# Mutations at the interface of an antibody Fv with a DUF6966 protein

The starting design was an antibody Fv modelled against a DUF6966 domain-containing protein from the Telluria group.

Target sequence, possibly a single domain: MQENVQTVLLEMASLLRAYYDTDWGKAYEKLANYIVVSPDETARRILASYGGMGSINDVVLTSAGRPLIEENNRFDLLRSQLKRLCLNSLNGPSIS

Starting design: VH: EVQLQQSGPELVKPGASVKVSCKASGYTSSSQPVYWVKQSHGKSLEWIGYINIGTGSTSYNQKFKGKATLTVDKSSSTAFMHLNSLTSEDSAVYYCARLFLEDLISKEYWGQGTSVTVSS VL: DIVLTQSPASLAVSLGQRATISCKASQSLEKDGTSELNWYQQKPGQPPKLLIYAATFLQSAIPARFSGSGSGTDFTLNIHPVQEEDAATYYCQQSLQLPYTFGGGTKLEIK

In silico complex, binder last:
Amino acid sequence: MQENVQTVLLEMASLLRAYYDTDWGKAYEKLANYIVVSPDETARRILASYGGMGSINDVVLTSAGRPLIEENNRFDLLRSQLKRLCLNSLNGPSIS
Amino acid sequence: EVQLQQSGPELVKPGASVKVSCKASGYTSSSQPVYWVKQSHGKSLEWIGYINIGTGSTSYNQKFKGKATLTVDKSSSTAFMHLNSLTSEDSAVYYCARLFLEDLISKEYWGQGTSVTVSS
Amino acid sequence: DIVLTQSPASLAVSLGQRATISCKASQSLEKDGTSELNWYQQKPGQPPKLLIYAATFLQSAIPARFSGSGSGTDFTLNIHPVQEEDAATYYCQQSLQLPYTFGGGTKLEIK
């Protein structure tokens, strides 16, 4: 679980640094280090980055002022995957 | 400490134009978008659009295309909203909003609002 | 555009009791395991303040007496126990698709 989240965070961080915002990229790199050490707290922080206008939900990757098609498609998949993984982590294996 | 400072109130005649500014203090990132929201007196909020400070890219609510134009001055990290051909229906308080990262926590900030009054 | 319908338009609640505010969306707001429905508080002369995101998650520094519930199309904001500083207008807002839209608002008064 934590390794999957870490891998997704690092790929998202790379895309953010390259095509969006260095501070967001650095933040996601730090979260990738933290998810291994403090998985529940880190998962809550990751989900908090989805709240509000201008959140990770609103990211559009661009180069030279133009939106990138393939990179945004990949980022959309990673963003959806990251949210689902963090939600599953916080809900835990709660059966019944 | 993060504040979004908007320009002061505007009293204008029909047909005029206004330019509202929104500048962040206490934060220097230039990439996050600035959102603009209209609130007519005693009414709900309407999302106008956004502009990305770093790239200048925009997205508009179709209702406001042609009415609002969003621009940015990257050197001062200031966002602007230009409203043209004003009518009494444009009288409202206009807000800017931005999300910033503080210690890995995203926080949403709003400007104080800019009152635009169009009177004949 | 996604239409959000809030009810009631206003309510008065005694200190310490529960306020319940409803928001209904014209289509499902579900995406990736959450509903993209936010709640804002606005006091007179102030900008809106985000309280709840993704229908149920409490924004940083917001008191735990605020809670959100619901999914899909039917959502609820609960305030319990209500305090004097909670007198405000509350808006739901969807962030599933552009243009983002707001509900008509619910004015909460403390009686």
């Amino acid at each position: 679980m934590q390794e999957n989240v870490q891998t997704v965070l690092l790929e998202m961080a790379s895309l953010l640094r390259a095509y969006y915002d260095t501070d967001w990229g650095k933040a996601y790199e730090k979260l990738a280090n933290y998810i291994v050490v403090s998985p529940d707290e880190t998962a809550r922080r990751i989900l908090a980055s989805y709240g509000g206008m201008g959140s990770i939900n609103d990211v559009v990757l661009t180069s030279a002022g133009r939106p990138l098609i393939e990179e945004n498609n990949r980022f959309d998949l990673l963003r959806s995957q990251l949210k689902r993984l963090c939600l599953n982590s916080l809900n835990g294996p709660s059966i019944s | 400490e993060v504040q979004l400072q908007q320009s002061g109130p505007e009293l204008v005649k029909p047909g005029a134009s206004v330019k509202v500014s929104c500048k962040a203090s206490g934060y220097t990132s230039s990439s996050q978008p600035v959102y603009w929201v209209k609130q007519s007196h005693g009414k709900s909020l309407e999302w106008i659009g956004y502009i990305n400070i770093g790239t200048g890219s925009t997205s508009y609510n179709q209702k406001f295309k042609g009415k609002a134009t969003l621009t940015v001055d990257k050197s001062s990290s200031t966002a602007f909203m230009h409203l043209n051909s004003l009518t009494s229906e444009d009288s409202a308080v206009y807000y800017c909003a931005r999300l910033f990262l503080e210690d890995l926590i995203s926080k949403e900030y709003w400007g104080q609002g800019t009152s635009v009054t169009v009177s004949s | 555009d996604i239409v959000l319908t809030q009810s009631p338009a206003s309510l008065a609640v005694s200190l310490g009791q529960r306020a319940t505010i409803s928001c209904k969306a014209s289509q499902s707001l579900e995406k990736d395991g959450t509903s993209e429905l936010n709640w804002y508080q606005q006091k007179p002369g102030q900008p809106p303040k985000l309280l709840i995101y993704a229908a149920t998650f409490l924004q940083s520094a917001i008191p735990a007496r605020f809670s959100g519930s619901g999914s899909g199309t039917d959502f609820t904001l609960n305030i319990h126990p209500v305090q004097e500083e909670d007198a405000a207008t509350y808006y739901c807002q969807q962030s599933l698709q552009l243009p983002y839209t707001f509900g008509g608002g619910t004015k909460l008064e403390i009686k």

All structures and outcomes here come from computation, not experiment. Binder residues carry HC (heavy chain) or LC (light chain), and unprefixed residues are the target's. Numbering is sequential along each chain.

HC CDR-H1 hydrogen-bonded to Asp21 and reached the Met53–Asp58 stretch, while HC CDR-H3 lay across Trp24, Ala27, Lys30 and the Gly52–Ser55 loop. LC CDR-L1 met the helix bearing Ser80, Lys83 and Leu87, and LC Tyr53 and LC Phe57 rested against Leu47.

## 1. HC L104Y

The HC L104Y variant's predicted engagement with the target remained steady. In CDR-H3, tyrosine lay against Ala27 and Lys30 just as leucine had, so the larger ring found no new partner.

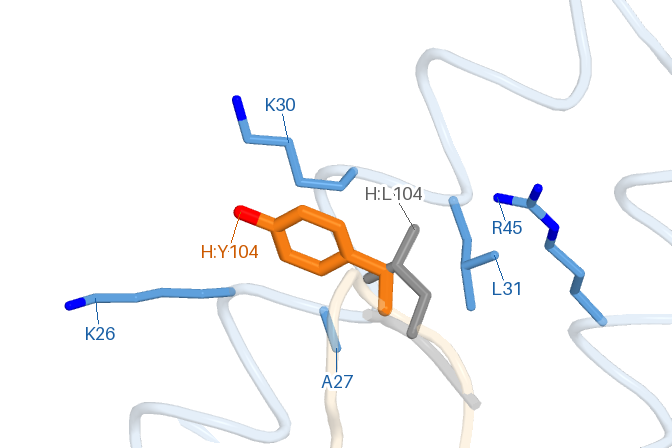
HC L104Y near Ala27 and Lys30, with the old side chain gray, the new one orange and target residues blue. Throughout, dashed lines are the polar contacts of just the one model drawn; the description keeps to bonds found in a majority of the models.

## 2. LC K31Y

With LC K31Y, the modelled hold on the target was looser. This CDR-L1 position hydrogen-bonded to Lys83 through its backbone both before and after, so the contacts do not explain the decline.

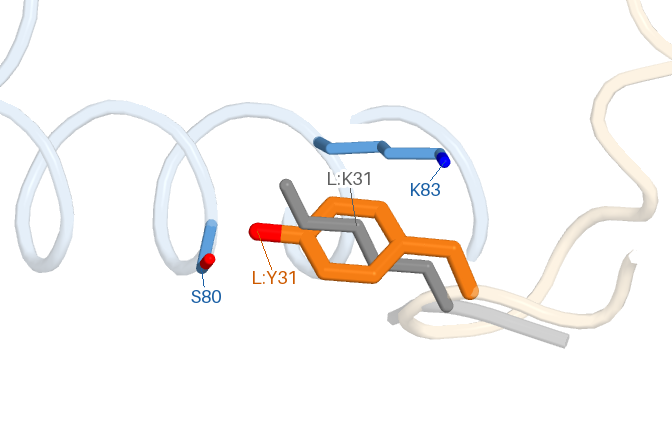
LC K31Y beside Ser80 and Lys83.

## 3. HC Y50T + LC G33H

The predicted effect of HC Y50T + LC G33H on binding was unfavorable. Shortening HC Tyr50 in CDR-H2 removed a faint contact with Val60. LC Gly33 in CDR-L1 had grazed Leu87, and histidine only brushed Arg84 and Leu87. These marginal changes implicated neither mutation in particular.

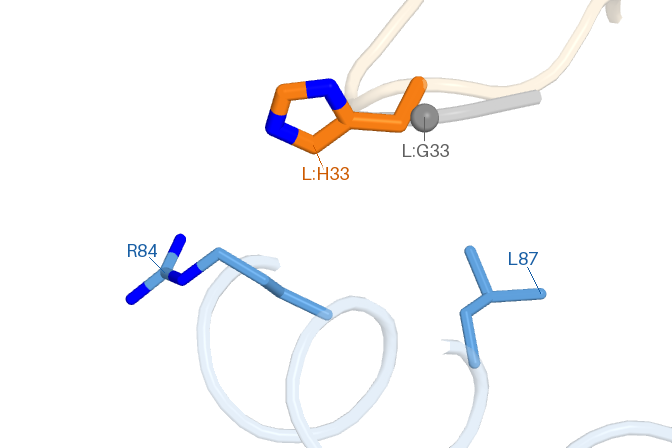
LC G33H near Arg84 and Leu87.

## 4. HC Y35S

HC Y35S strengthened predicted engagement and became the current lead. The CDR-H1 tyrosine had contacted Met53, Gly54 and Asp58, hydrogen-bonding to Asp58 and the Gly54 backbone. Serine kept only the Met53 contact. HC Tyr50 now reached Asp58, while HC Gln32 lost its bond to Asp21 and HC Leu99 left Met53. A smaller side chain may have let the loop settle more comfortably, despite the lost bonds.

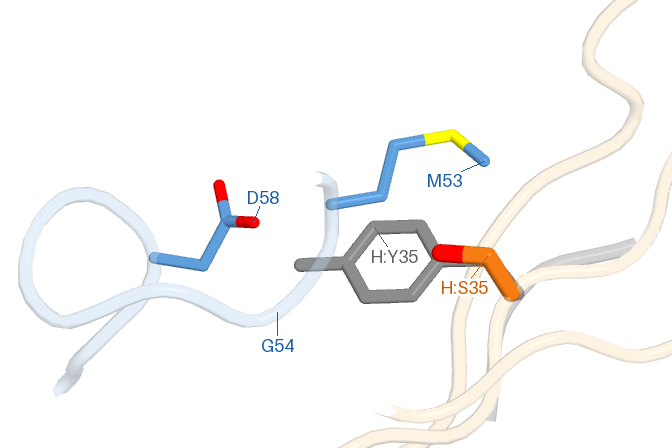
HC Y35S beside Met53, Gly54 and Asp58.

## 5. HC S29Y + HC R98Y

HC S29Y + HC R98Y loosened the computed hold. HC Ser29 in CDR-H1 had hydrogen-bonded to Asp23, whereas tyrosine found no stable partner. HC position 98 in CDR-H3 made no lasting target contact with either side chain, and LC Tyr100 stopped packing against Asp58. The lost contacts may have mattered, but the mutations' effects could not be separated.

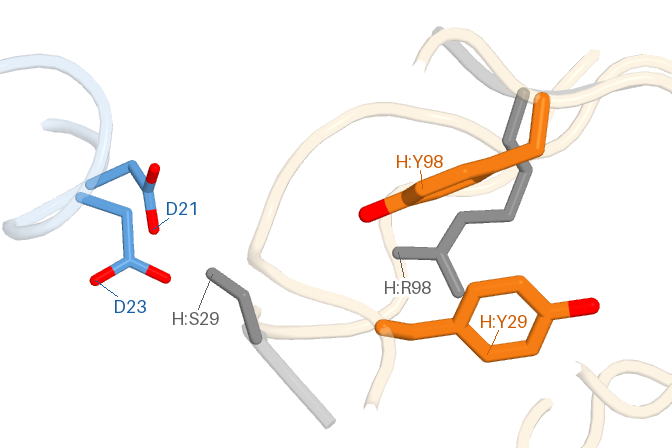
HC S29Y + HC R98Y with Asp21 and Asp23.

## 6. HC L101F + LC T34D

HC L101F + LC T34D had no appreciable effect on predicted binding. The CDR-H3 phenylalanine retained leucine's contacts with Trp24, Ala27 and Tyr28 and added Ser49. In CDR-L1, aspartate turned a hydrogen bond with Lys83 into a salt bridge, still touching Lys83 and Leu87. Any gain may have been offset as HC Leu99 left Gly52 and LC Tyr100 left Met53.

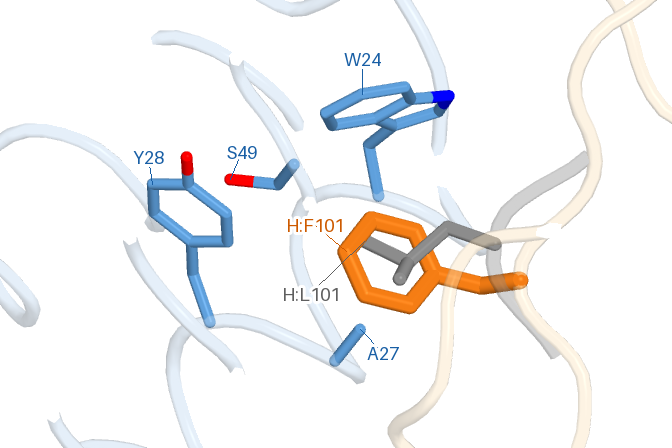
HC L101F among Trp24, Ala27, Tyr28 and Ser49.

## 7. LC Y53M

Predicted engagement faded in the LC Y53M variant. The framework tyrosine had covered Leu47, Ala48 and Gly51 and hydrogen-bonded to the Ala48 backbone. Methionine lay against Leu47, Tyr50 and Lys83 instead. The HC gained contacts with Ser49, Gly52 and Met53, but the bonds from HC Ser106 to Ala48 and LC Lys31 to Lys83 disappeared. The flat ring may have helped set the binder's orientation.

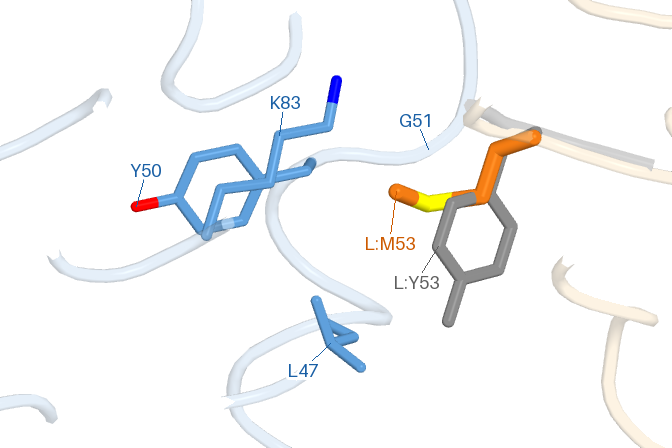
LC Y53M near Leu47, Tyr50, Gly51 and Lys83, with the old binder superposed on the new pose.

## 8. HC L99K + HC L104G

With HC L99K + HC L104G in CDR-H3, the modelled hold was neither tighter nor looser. Lysine kept leucine's contacts with Trp24, Gly54 and Ser55, lost Gly52 and hydrogen-bonded to the Gly51 backbone. Glycine surrendered the packing of HC Leu104 against Ala27, Lys30, Leu31, Tyr34 and Arg45, while HC Asp103 formed a salt bridge with Lys30. Polar gains may have balanced the lost nonpolar surface.

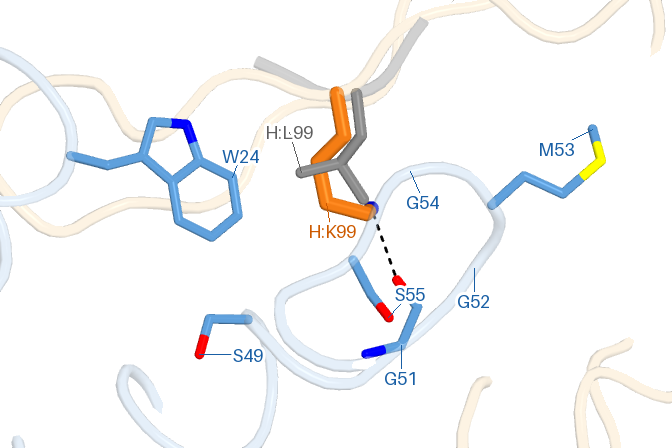
HC L99K beside Trp24 and the Gly51–Ser55 loop.

## 9. LC K31S + LC T56S

LC K31S + LC T56S was unfavorable for predicted binding. LC Ser31 preserved the backbone bond to Lys83, and LC position 56 in CDR-L2 had no persistent target contact before or after. The contacts left this unexplained, although both variants replacing LC Lys31 fared worse.

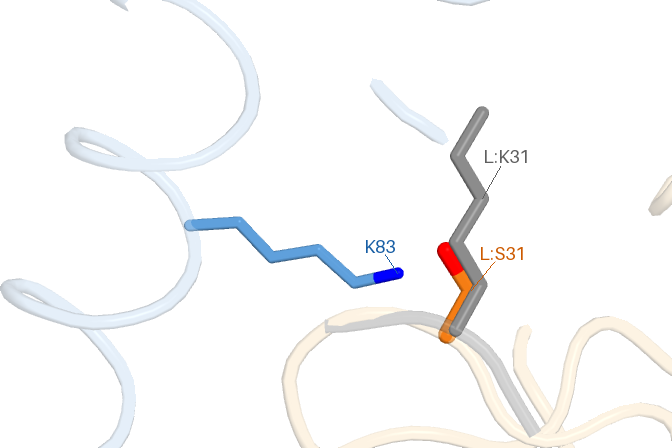
LC K31S beside Lys83.

## 10. LC Q59E

The LC Q59E variant's expected engagement held steady. Neither side chain at this CDR-L2 position settled against the target, leaving the added charge without a partner there. Elsewhere, HC Gln32 regained its hydrogen bond to Asp21.

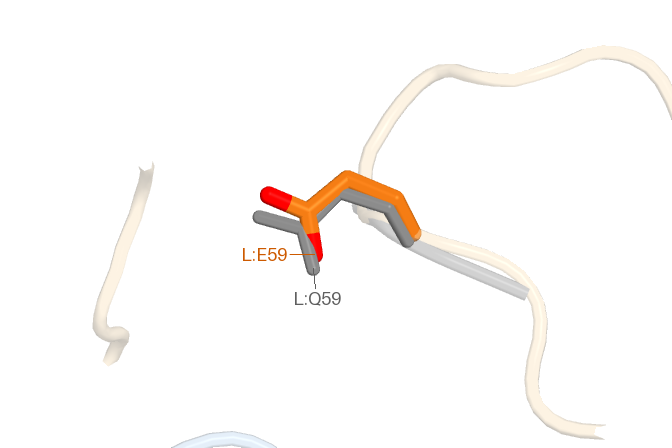
LC Q59E, with no target residue close enough to be drawn.

## 11. HC S29H

HC S29H left the computed hold about the same. Histidine only skimmed Asp23, to which serine had hydrogen-bonded, suggesting that this bond was dispensable.

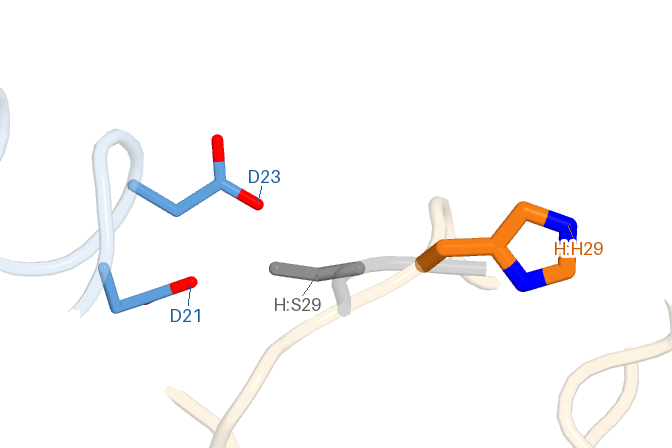
HC S29H near Asp21 and Asp23.

## 12. HC S29Y + HC Q32K

The predicted effect of HC S29Y + HC Q32K was favorable, and this variant became the current lead, retaining HC Y35S. Tyrosine exchanged serine's bond to Asp23 for packing against Asp23 and Lys26 and a hydrogen bond to Lys30. HC Gln32 had rested on Trp24, whereas lysine formed salt bridges with Asp21 and Asp23.

HC Ser31 shifted from Asp21 to Trp24 and the Gly54 backbone, HC Leu99 moved from Trp24 to Met53, and HC Ser106 lost its bond to Ala48. A positive charge plausibly suited the acidic patch and may have helped position the tyrosine, which had found no partner in variant 5. Neither mutation was tested alone.

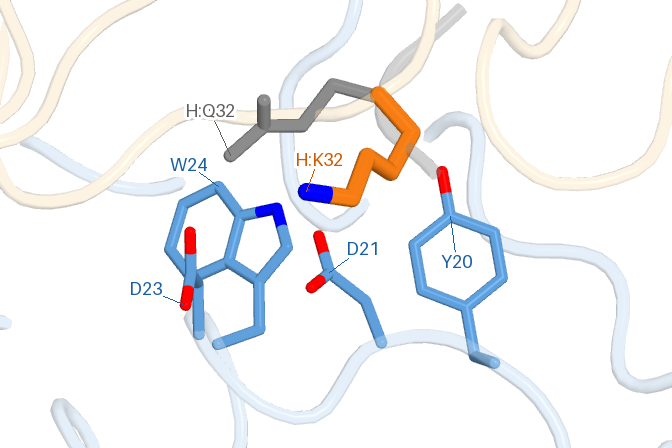
HC Q32K near Tyr20, Asp21, Asp23 and Trp24.

## 13. HC T28Y + HC S35F

Modelled engagement weakened with HC T28Y + HC S35F in CDR-H1. HC Tyr28 grazed Asp23, as threonine had. Phenylalanine extended serine's Met53 contact to Gly54 and Asp58, but HC Tyr29 lost Lys26 and Lys30. Together with variant 4, this suggested that a ring fits poorly at HC position 35, though HC T28Y could have contributed.

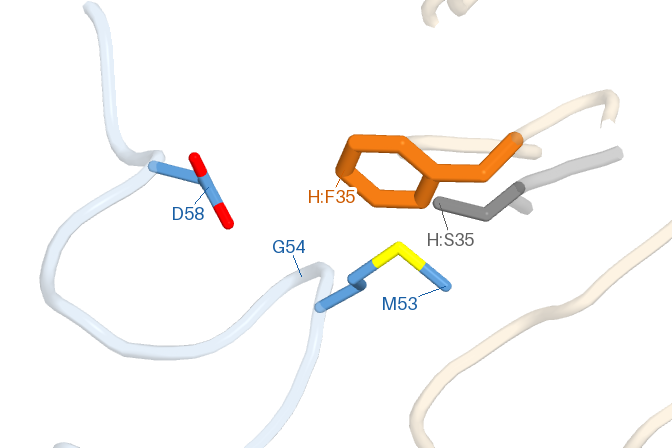
HC S35F beside Met53, Gly54 and Asp58.

## 14. LC Y53W

With LC Y53W, the predicted hold was essentially unchanged. Tryptophan covered Leu47, Ala48 and Gly51 like tyrosine and added Tyr50, but lacked the bond to the Ala48 backbone. Given the decline with methionine, aromatic packing seemed more important here than that bond.

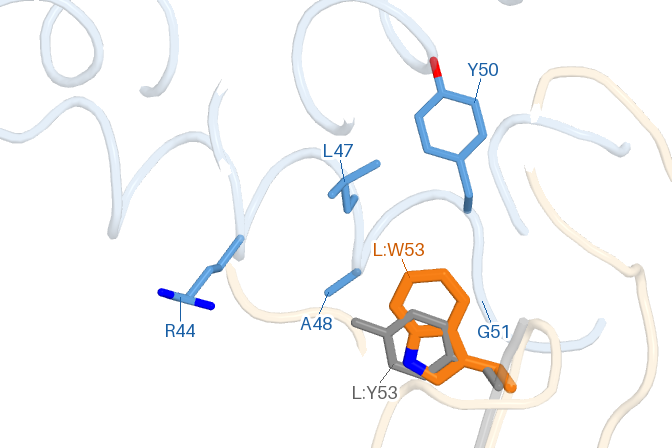
LC Y53W near Leu47, Ala48, Tyr50 and Gly51.

## 15. HC S30D + HC I105Y

HC S30D + HC I105Y had an unfavorable effect on computed binding. HC Ser30 in CDR-H1 had bonded to Asp23 through its backbone, whereas aspartate sat close to the like-charged Asp21. In CDR-H3, tyrosine kept isoleucine's packing on Arg45 and added hydrogen bonds to Glu41 and Arg45. CDR-H1 made some new contacts, but HC Tyr29 lost Asp23, Lys26 and Lys30. Repulsion was a plausible cause, though not an isolated one.

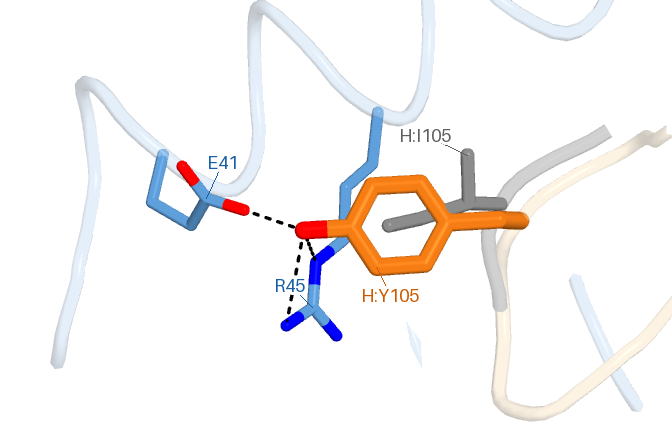
HC I105Y beside Glu41 and Arg45.

## 16. HC S106N + LC D32Y

Predicted engagement declined with HC S106N + LC D32Y. HC Ser106 in CDR-H3 had lightly touched Trp24, Ala48 and Ser49. Asparagine packed against the latter two and bonded to the Ser49 backbone. In CDR-L1, tyrosine kept aspartate's packing on Ser80 and Lys83 but lost the Ser80 hydrogen bond. Removing an acid beside this basic helix may have outweighed the HC gains.

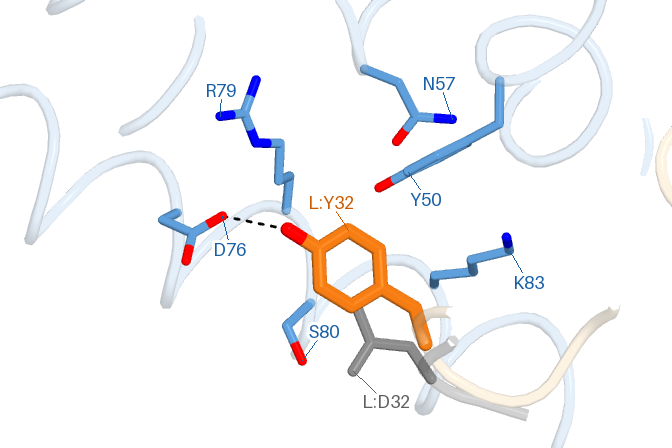
LC D32Y near Ser80 and Lys83.

## Final design and what the predictions favor

The best design overall was variant 12, carrying HC S29Y + HC Q32K + HC Y35S. It was predicted to bind better than the start, with a confidently modelled interface.

Final design: VH: EVQLQQSGPELVKPGASVKVSCKASGYTYSSKPVSWVKQSHGKSLEWIGYINIGTGSTSYNQKFKGKATLTVDKSSSTAFMHLNSLTSEDSAVYYCARLFLEDLISKEYWGQGTSVTVSS VL: DIVLTQSPASLAVSLGQRATISCKASQSLEKDGTSELNWYQQKPGQPPKLLIYAATFLQSAIPARFSGSGSGTDFTLNIHPVQEEDAATYYCQQSLQLPYTFGGGTKLEIK

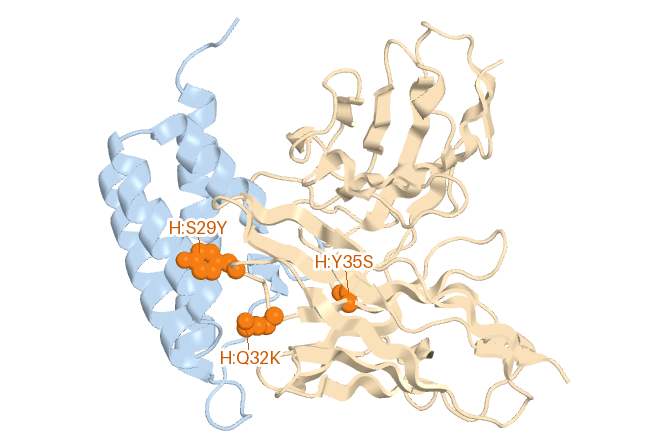
The final complex, with the target pale blue, the binder pale orange and side chains that differ from the start as orange spheres.

The predictions favor a small side chain at HC position 35 beside Met53, and the pairing of HC Lys32 at Asp21 and Asp23 with HC Tyr29 reaching Lys26 and Lys30. They also favor an aromatic ring at LC position 53, over Leu47, Ala48 and Gly51.

CDR-H3 leucines covered Trp24, the Ala27–Tyr34 helix face and the Gly52–Ser55 loop, but tolerated replacement in the variants tried. Acidic or polar residues at LC positions 32, 34 and 36 appear suited to Ser80 and Lys83.

The predictions argue against replacing LC Lys31 or putting methionine at LC position 53. More tentatively, because the mutations came in pairs, they disfavor an acid at HC position 30 near Asp21 and the loss of LC Asp32.